# Fitting a minibinder to a bacterial DUF433 protein

The site on this bacterial DUF433 domain-containing protein poses a mixed chemical problem. Greasy and aromatic side chains lie among acids, arginines and exposed stretches of loop backbone. A binder must cover the nonpolar parts while supplying partners for any polar groups it takes away from water.

Target sequence: MTLHERIVRDPVICGGQPTFRGTRVLLRTVLGYLAHGERTETLLSDFPTLTEDDVRAAIAFAAASAAEDLPAPPPAPKDLKVA

Starting design, a 79-residue minibinder: GEAGLRRYLRRKLRASDRVIDRIVLRFQNFFDADEAAEAAGDPEELRKVEADFMRDMRRKGKRFAKLAREVQALKAALQ

Predicted starting complex, target first:
Amino acid sequence: MTLHERIVRDPVICGGQPTFRGTRVLLRTVLGYLAHGERTETLLSDFPTLTEDDVRAAIAFAAASAAEDLPAPPPAPKDLKVA
Amino acid sequence: GEAGLRRYLRRKLRASDRVIDRIVLRFQNFFDADEAAEAAGDPEELRKVEADFMRDMRRKGKRFAKLAREVQALKAALQ
């Protein structure tokens, strides 16, 4: 299972908020632990259904989200065939 | 809500702000899951959410299990 497959939205779990596949642990909860400086050992002890790969997936998700907030490159010249 | 939960936990626990922050995050995760199951009208999911949370708290010790029961009882007052 790749890292991006570990974080899912299931409408019946936490209202469709991002959670770790097969659990009811919110991505937000894990990122909150990391933001408070908690070690991975403490996090996995508190959420034994998670693995180190889940923690890496949370970080990868955050990194990807941050990359999308960067200014977009200038638009290329438009050739609109459809319009 | 969150402020009420923090005040309650500070009264009940002789713990650092860091420990309180972790416990708040765990309880908020439970509240989100519980409220979503209740709003969906899914009693099986609600039962699982509550059972899993209590099992998790019991694993941490009798003190945490007692705290979890107290917080569930006060949930409406804290939110």
């Amino acid at each position: 299972m790749t890292l991006h497959e570990r974080i899912v939205r299931d409408p019946v779990i936490c209202g469709g908020q991002p959670t770790f596949r097969g659990t009811r642990v919110l991505l937000r909860t894990v990122l909150g632990y990391l933001a408070h400086g908690e070690r991975t050992e403490t996090l996995l002890s508190d959420f034994p259904t998670l693995t180190e790969d889940d923690v890496r997936a949370a970080i990868a998700f955050a990194a990807a989200s941050a990359a999308e907030d960067l200014p977009a490159p200038p638009p290329a010249p438009k050739d609109l065939k459809v319009a | 809500g969150e402020a009420g939960l923090r005040r309650y936990l500070r009264r009940k626990l002789r713990a650092s702000d860091r420990v309180i922050d972790r416990i708040v995050l765990r309880f908020q995760n439970f509240f989100d899951a519980d409220e979503a199951a209740e709003a969906a009208g899914d009693p099986e999911e609600l039962r699982k959410v509550e059972a899993d949370f209590m099992r998790d708290m019991r694993r941490k010790g009798k003190r945490f299990a007692k705290l979890a029961r107290e917080v569930q009882a006060l949930k409406a007052a804290l939110q």

Every structure and binding effect described here comes from computation, not experiment.

At the start, the binder's second helix runs past the target's Tyr33, Thr29, Leu26 and Cys14, while its third helix offers charged partners to the target's Arg24 and Asp46. Each step makes one or two swaps in the best design so far, called the reference, and is judged against it.

## Step 1: Glutamate in place of Asp32, lysine in place of Leu46

Together, these binder swaps are predicted to be advantageous. Asp32, in the second helix, lies against the target's Leu26 and forms a salt bridge with its Arg28. Glutamate, one methylene longer, keeps both interactions, reaches the target's Cys14 and hydrogen-bonds to its Gln17. The binder's Ala33 also settles against the target's Arg24.

Position 46, in the third helix, has no lasting target contact as either residue. Glutamate's reach is the likelier explanation, but the effects are not separated. Both swaps enter the reference.

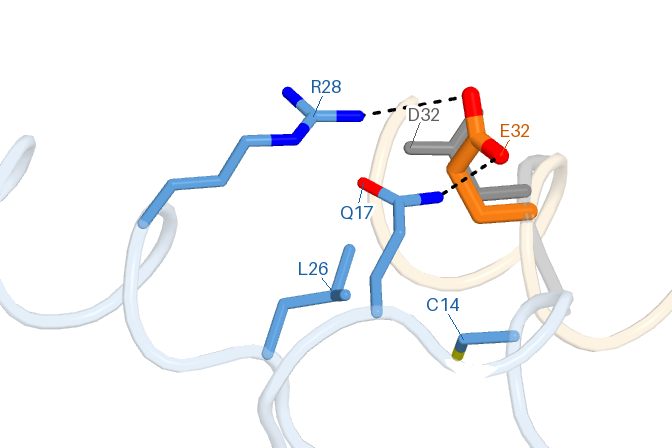
Glutamate in place of Asp32 near the target's Cys14, Gln17, Leu26 and Arg28, with the old side chain gray, the new one orange and target residues blue. Dashes in these pictures mark polar contacts in a single prediction; a bond that most other predictions lack is treated as absent in the text.

## Step 2: Glutamate in place of Asn29

This swap is predicted to be severely damaging. Asn29, in the binder's second helix, hydrogen-bonds to the target's Thr29 and to the backbone of its Arg24 and Leu26. With glutamate, no reliable bound arrangement emerges. An amide both donates and accepts hydrogen bonds, whereas a carboxylate only accepts, so the longer, charged residue probably cannot satisfy the same partners. Asparagine stays.

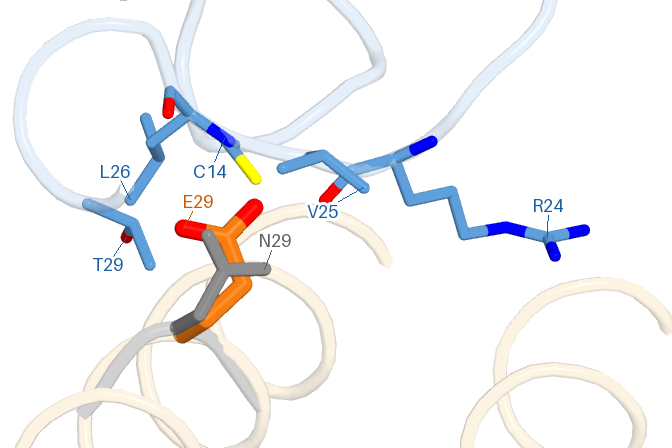
Glutamate in place of Asn29, overlaid on the earlier design's pose, with the target's Cys14, Arg24, Val25, Leu26 and Thr29.

## Step 3: Arginine in place of Asn29

Arginine scores far below the reference, and the model again cannot place the binder with confidence. This side chain donates hydrogen bonds readily, but it is long and lacks asparagine's accepting oxygen. Since both charges fare badly, the position appears to depend on size and hydrogen-bond geometry. The swap is dropped.

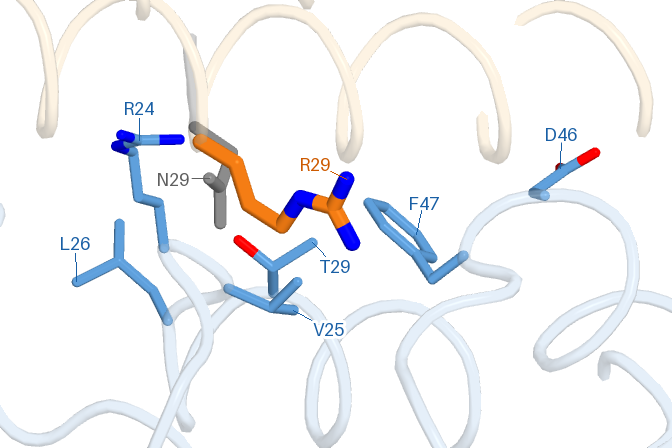
Arginine in place of Asn29, overlaid on the earlier design's pose, with the target's Arg24, Val25, Leu26, Thr29, Asp46 and Phe47.

## Step 4: Tryptophan in place of Leu25

The variant underperforms in silico. Leu25, one helical turn from the binder's Asn29, rests on the target's Gly32 and Tyr33. Glycine has no side chain, so it leaves room for a partner to approach the helix closely. Tryptophan touches the target's Tyr33 and His36 but leaves Gly32, suggesting that its rigid ring fits that space poorly. The binder's Arg26 also loses the target's Tyr33, and its Glu32 loses Cys14. Leucine is retained.

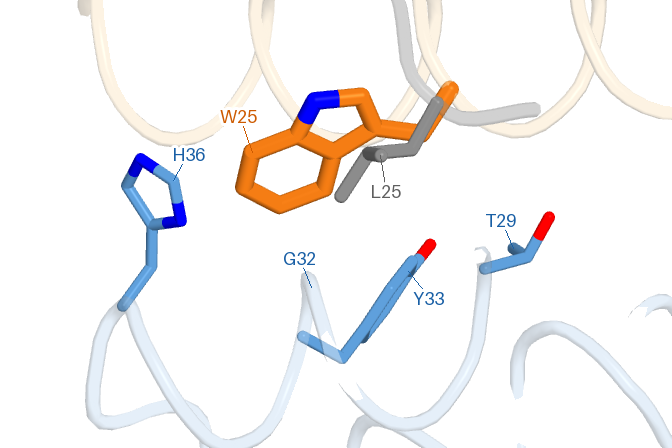
Tryptophan in place of Leu25, with the target's Thr29, Gly32, Tyr33 and His36.

## Step 5: Threonine in place of Leu25

Threonine is predicted to be harmful. It meets the target's Thr29 and Tyr33 but not Gly32, and the binder's Asp21 loses its hydrogen bond to the target's His36. Shorter, more polar and less suited to a helix than leucine, threonine probably covers this patch less well. The reference is unchanged.

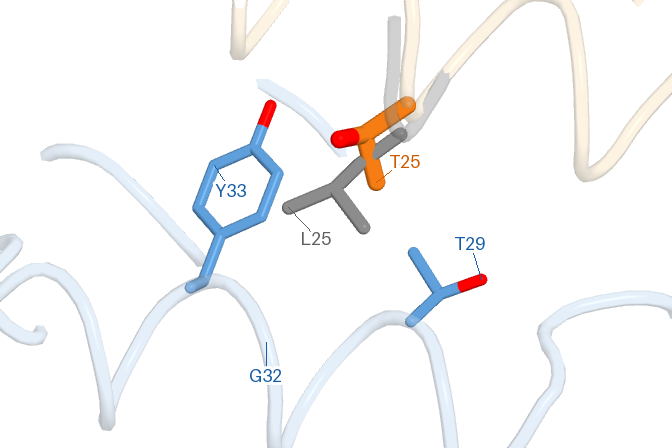
Threonine in place of Leu25, with the target's Thr29, Gly32 and Tyr33.

## Step 6: Leucine in place of Ala36

The prediction is strongly damaging. Ala36, further along the binder's second helix, touches Cys14 in a target loop. Leucine keeps that contact, but the binder's Glu32 loses both Cys14 and its hydrogen bond to the target's Gln17. New contacts from the third helix include one that brings the binder's Lys48 near the like-charged target Arg24. The extra bulk probably crowds a spot that a methyl group already fills, so alanine remains.

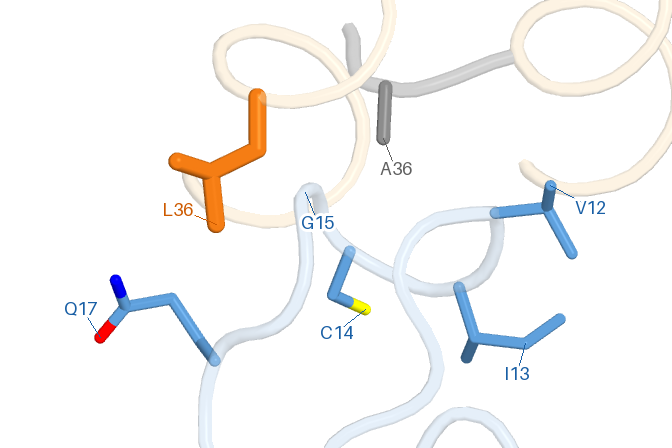
Leucine in place of Ala36, with the target's Val12, Ile13, Cys14, Gly15 and Gln17.

## Step 7: Leucine in place of Asn29

Leucine falls far below the reference in silico, with no dependable pose. It is close to asparagine in size and uncharged, but its side chain makes no hydrogen bonds. It would presumably cover the target's Thr29 and loop backbone while leaving their polar groups unpaired. The binder keeps Asn29.

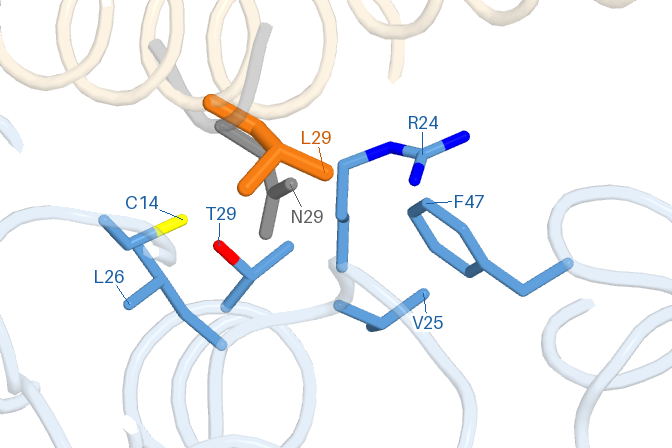
Leucine in place of Asn29, with the target's Cys14, Arg24, Val25, Leu26, Thr29 and Phe47.

## Step 8: Aspartate in place of Leu25

This swap is predicted to be very harmful. Of leucine's target partners, aspartate keeps Tyr33 and loses Gly32. The binder's Asp21 no longer hydrogen-bonds to the target's His36, although its Lys60 gains a bond to the target's Ser45. Taking a carboxylate out of water without a countercharge is costly, which may explain the size of the loss. Leucine stays.

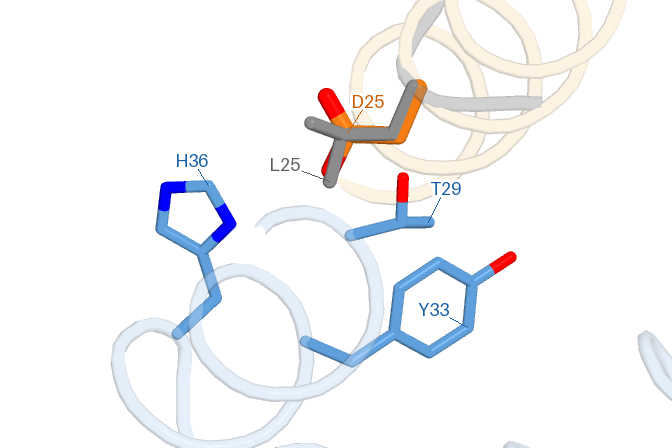
Aspartate in place of Leu25, with the old binder overlaid on the new pose, beside the target's Thr29, Tyr33 and His36.

## Step 9: Glutamate in place of Gly4, aspartate in place of Glu32

The pair scores below the reference. Position 4, in the binder's first helix, makes no persistent target contact before or after. Aspartate at 32 keeps the target's Leu26 and Arg28 but gives up Cys14 and Gln17, reversing the gains of step 1. This supports a preference for the longer acid, though the accompanying swap prevents firm attribution. Neither is kept.

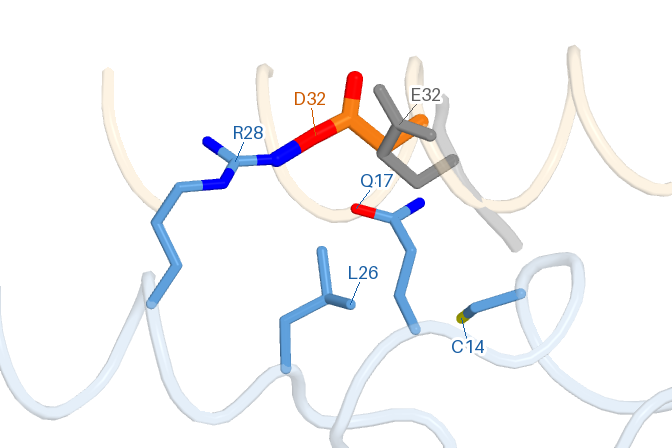
Aspartate in place of Glu32, with the target's Cys14, Gln17, Leu26 and Arg28.

## Step 10: Leucine in place of Lys48

This variant outperforms the reference in silico. Position 48, in the binder's third helix, only grazes the target's Arg24 as either residue. Removing a positive charge near that arginine plausibly relieves repulsion.

The contact changes occur elsewhere. The binder's Arg26 gains a hydrogen bond to the backbone of the target's Asp46, while its Asn29 and Asp56 meet the target's Phe47 and Pro48, respectively. Some contacts with the target's His36 and Glu38 are lost. Leu48 is carried forward.

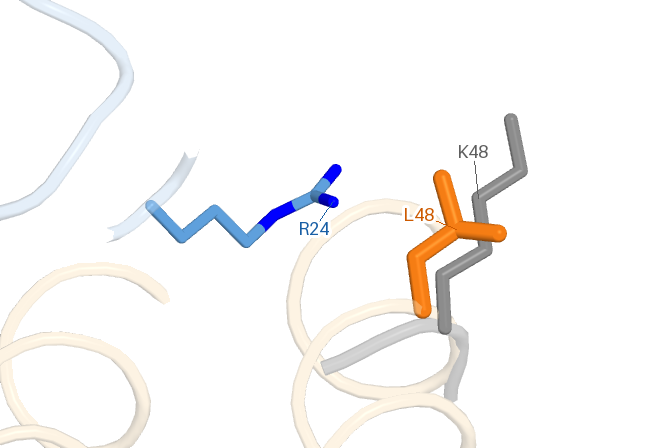
Leucine in place of Lys48, with the target's Arg24.

## Step 11: Glutamate in place of Lys60

The charge reversal is predicted to be damaging. Lys60, in the binder's third helix, forms a salt bridge with the target's Asp46, and glutamate puts a negative charge beside that acid instead. The binder's Arg26 forms its own salt bridge to Asp46, but the new backbone bond and the contacts with the target's Phe47 and Pro48 disappear. Lysine is retained.

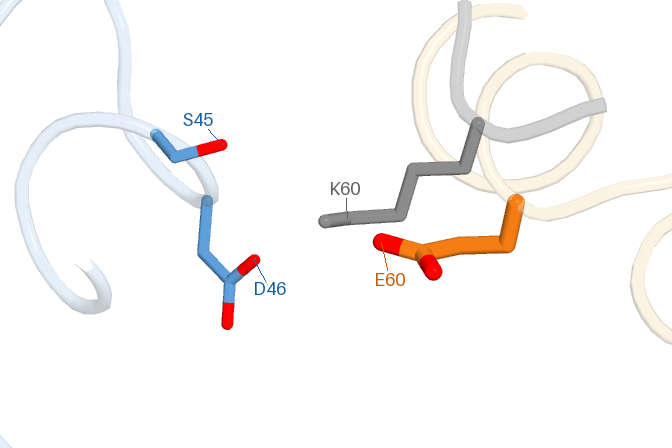
Glutamate in place of Lys60, with the target's Ser45 and Asp46.

## Step 12: Isoleucine in place of Ala33, serine in place of Asp52

The combination is predicted to be tolerated, scoring about level with the reference. Ala33, in the binder's second helix, only brushes the target's Cys14, whereas isoleucine nestles among its Ile13, Cys14, Arg24 and Leu26. In the third helix, serine gives up Asp52's salt bridge to the target's Arg24. The binder's Glu32 also loses its bond to the target's Gln17. Added packing may offset lost polar interactions, but neither swap is tested alone, and neither is adopted.

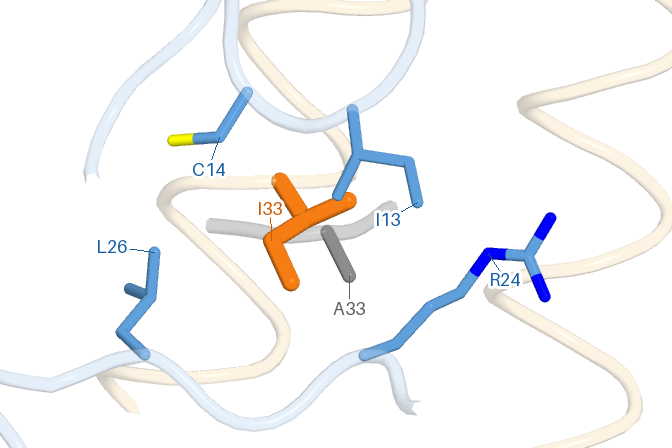
Isoleucine in place of Ala33, with the target's Ile13, Cys14, Arg24 and Leu26.

## Step 13: Valine in place of Leu25

Valine underperforms by a wide margin in silico. In the current reference, leucine spans the target's Gly32, Tyr33 and His36, while valine touches Thr29 and Tyr33. Nonpolar character alone seems insufficient. Every replacement tried here misses the target's Gly32, which points to leucine's length and shape. The contacts do not explain why valine suffers a larger drop than the similarly shaped threonine. Leu25 remains.

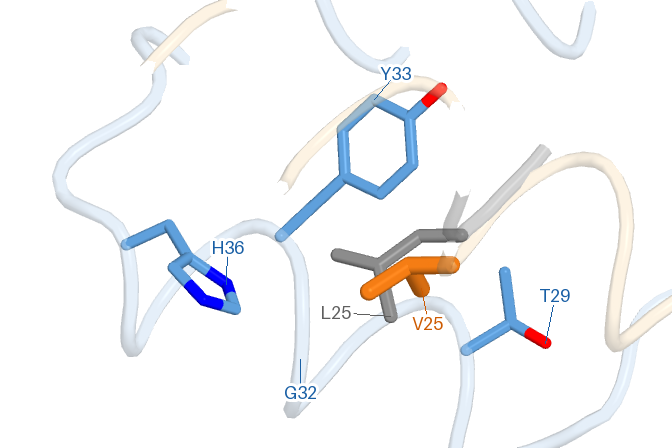
Valine in place of Leu25, with the target's Thr29, Gly32, Tyr33 and His36.

## Step 14: Leucine in place of Asn29, with Leu48 present

The swap is again predicted to be severely harmful, yielding no trustworthy pose. The binder's Asn29 now also touches the target's Phe47, a neighbor that might suit leucine. That added nonpolar contact apparently does not make the amide's hydrogen bonds dispensable, and asparagine stays.

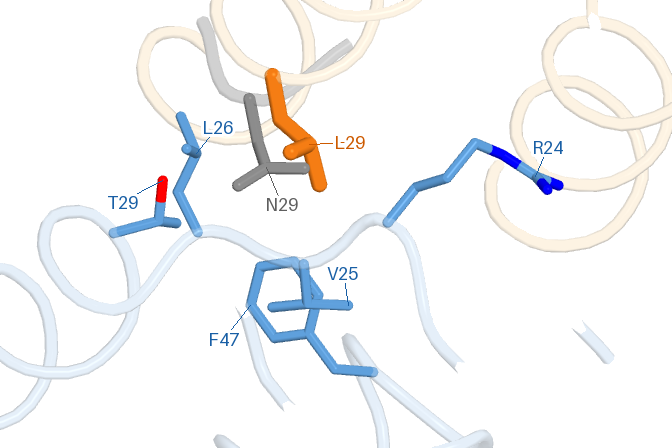
Leucine in place of Asn29, with the target's Arg24, Val25, Leu26, Thr29 and Phe47.

## Step 15: Alanine in place of Val49

The smaller residue is predicted to be helpful. Val49, in the binder's third helix, presses against the target's Arg24, which alanine scarcely reaches. No other contacts change, so they offer no clear explanation. Alanine may stabilize the helix, or leave Arg24 more room to pair with the binder's Glu45 and Asp52. Ala49 joins the reference.

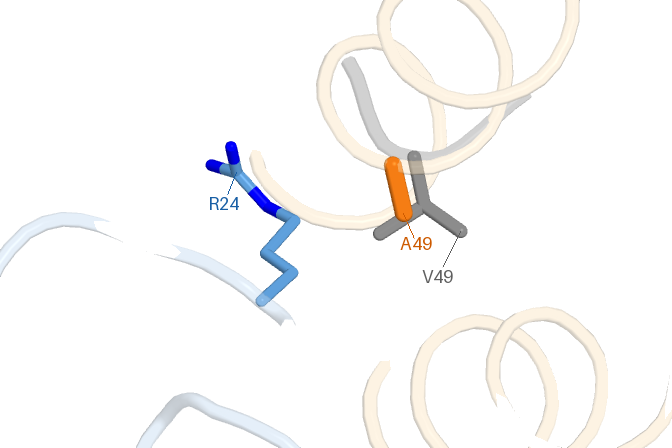
Alanine in place of Val49, with the target's Arg24.

## Step 16: Methionine in place of Asp42

Methionine scores far below the reference. Asp42, in the loop before the binder's third helix, makes only glancing contact with the target's Val12, and methionine is similarly peripheral to Val12 and Arg24. Yet the binder shifts, and its Glu45 and Asp52 lose their salt bridges to the target's Arg24. Aspartates often cap the start of a helix, so this one may help position those acids. It is kept.

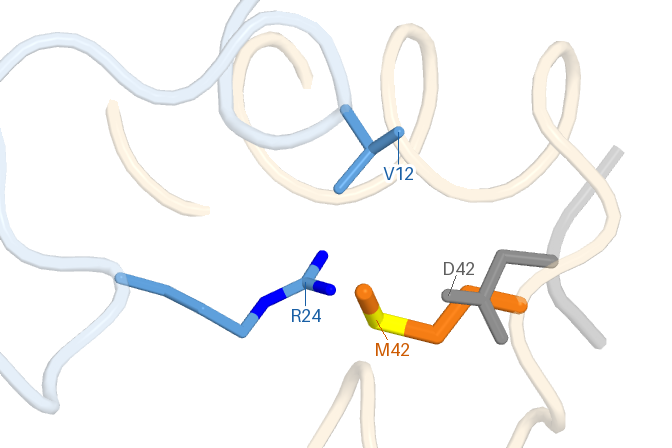
Methionine in place of Asp42, with the old binder overlaid on the new pose, beside the target's Val12 and Arg24.

## Step 17: Leucine in place of Lys60

This swap is predicted to be harmful. Leucine loses the salt bridge to the target's Asp46 and finds no steady partner. As with glutamate here, the binder's Arg26 pairs with Asp46 while contacts with the target's Phe47 and Pro48 vanish. Since a neutral residue also underperforms, lysine's attraction probably matters in its own right. Lys60 stays.

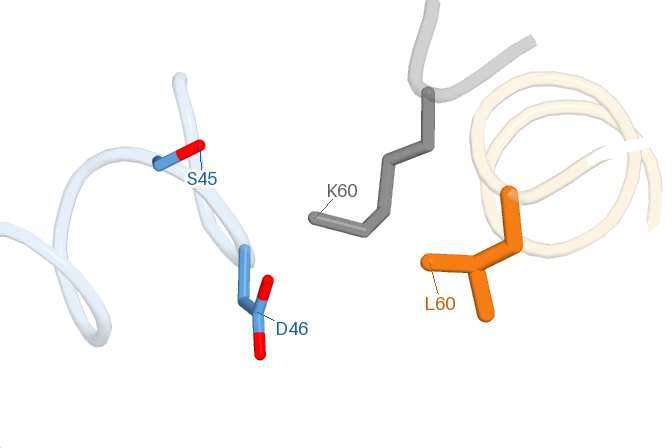
Leucine in place of Lys60, with the target's Ser45 and Asp46.

## The resulting design

The best design is the reference from step 15, carrying Glu32, Lys46, Leu48 and Ala49. It scores far above the start in silico, and its interface is predicted with confidence.

Final sequence: GEAGLRRYLRRKLRASDRVIDRIVLRFQNFFEADEAAEAAGDPEEKRLAEADFMRDMRRKGKRFAKLAREVQALKAALQ

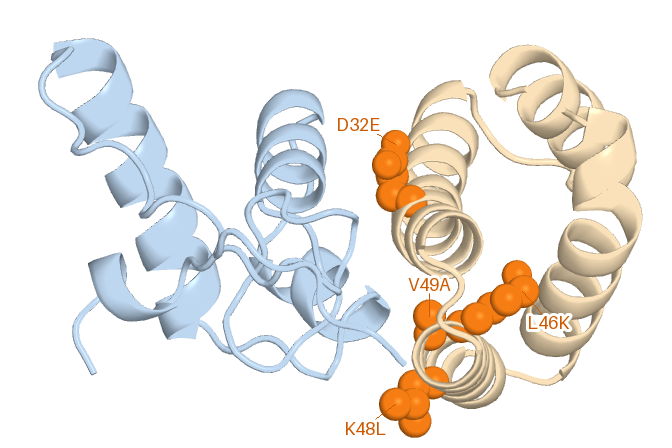
The final complex, with the target pale blue, the binder pale orange and side chains that differ from the start shown as orange spheres.

## What this target wants from a binder

On the binder's second helix, the predictions favor asparagine at 29, whose compact amide bonds to the target's Thr29 and the backbone of its Arg24 and Leu26. They favor leucine at 25, over the target's Gly32 and Tyr33, and a small alanine at 36, against its Cys14. Glutamate at 32, reaching the target's Gln17, appears preferable to aspartate, though it is never tested alone.

Around these positions, the predictions favor complementary charge. The binder's Lys60 pairs with the target's Asp46, and its Glu45 and Asp52 with the target's Arg24. Near that arginine, uncharged Leu48 and small Ala49 are preferred. The binder's Arg18, Arg22 and Arg26 engage the target's Glu38 or Asp46 in the modelled complex, but no step varies them.

The predictions argue against charged or purely nonpolar residues at binder position 29, shorter or bulkier ones at 25, and added bulk at 36. They also disfavor removing the positive charge at 60 or replacing Asp42 with methionine, which unsettles the pose even though that position lies at the edge of the interface.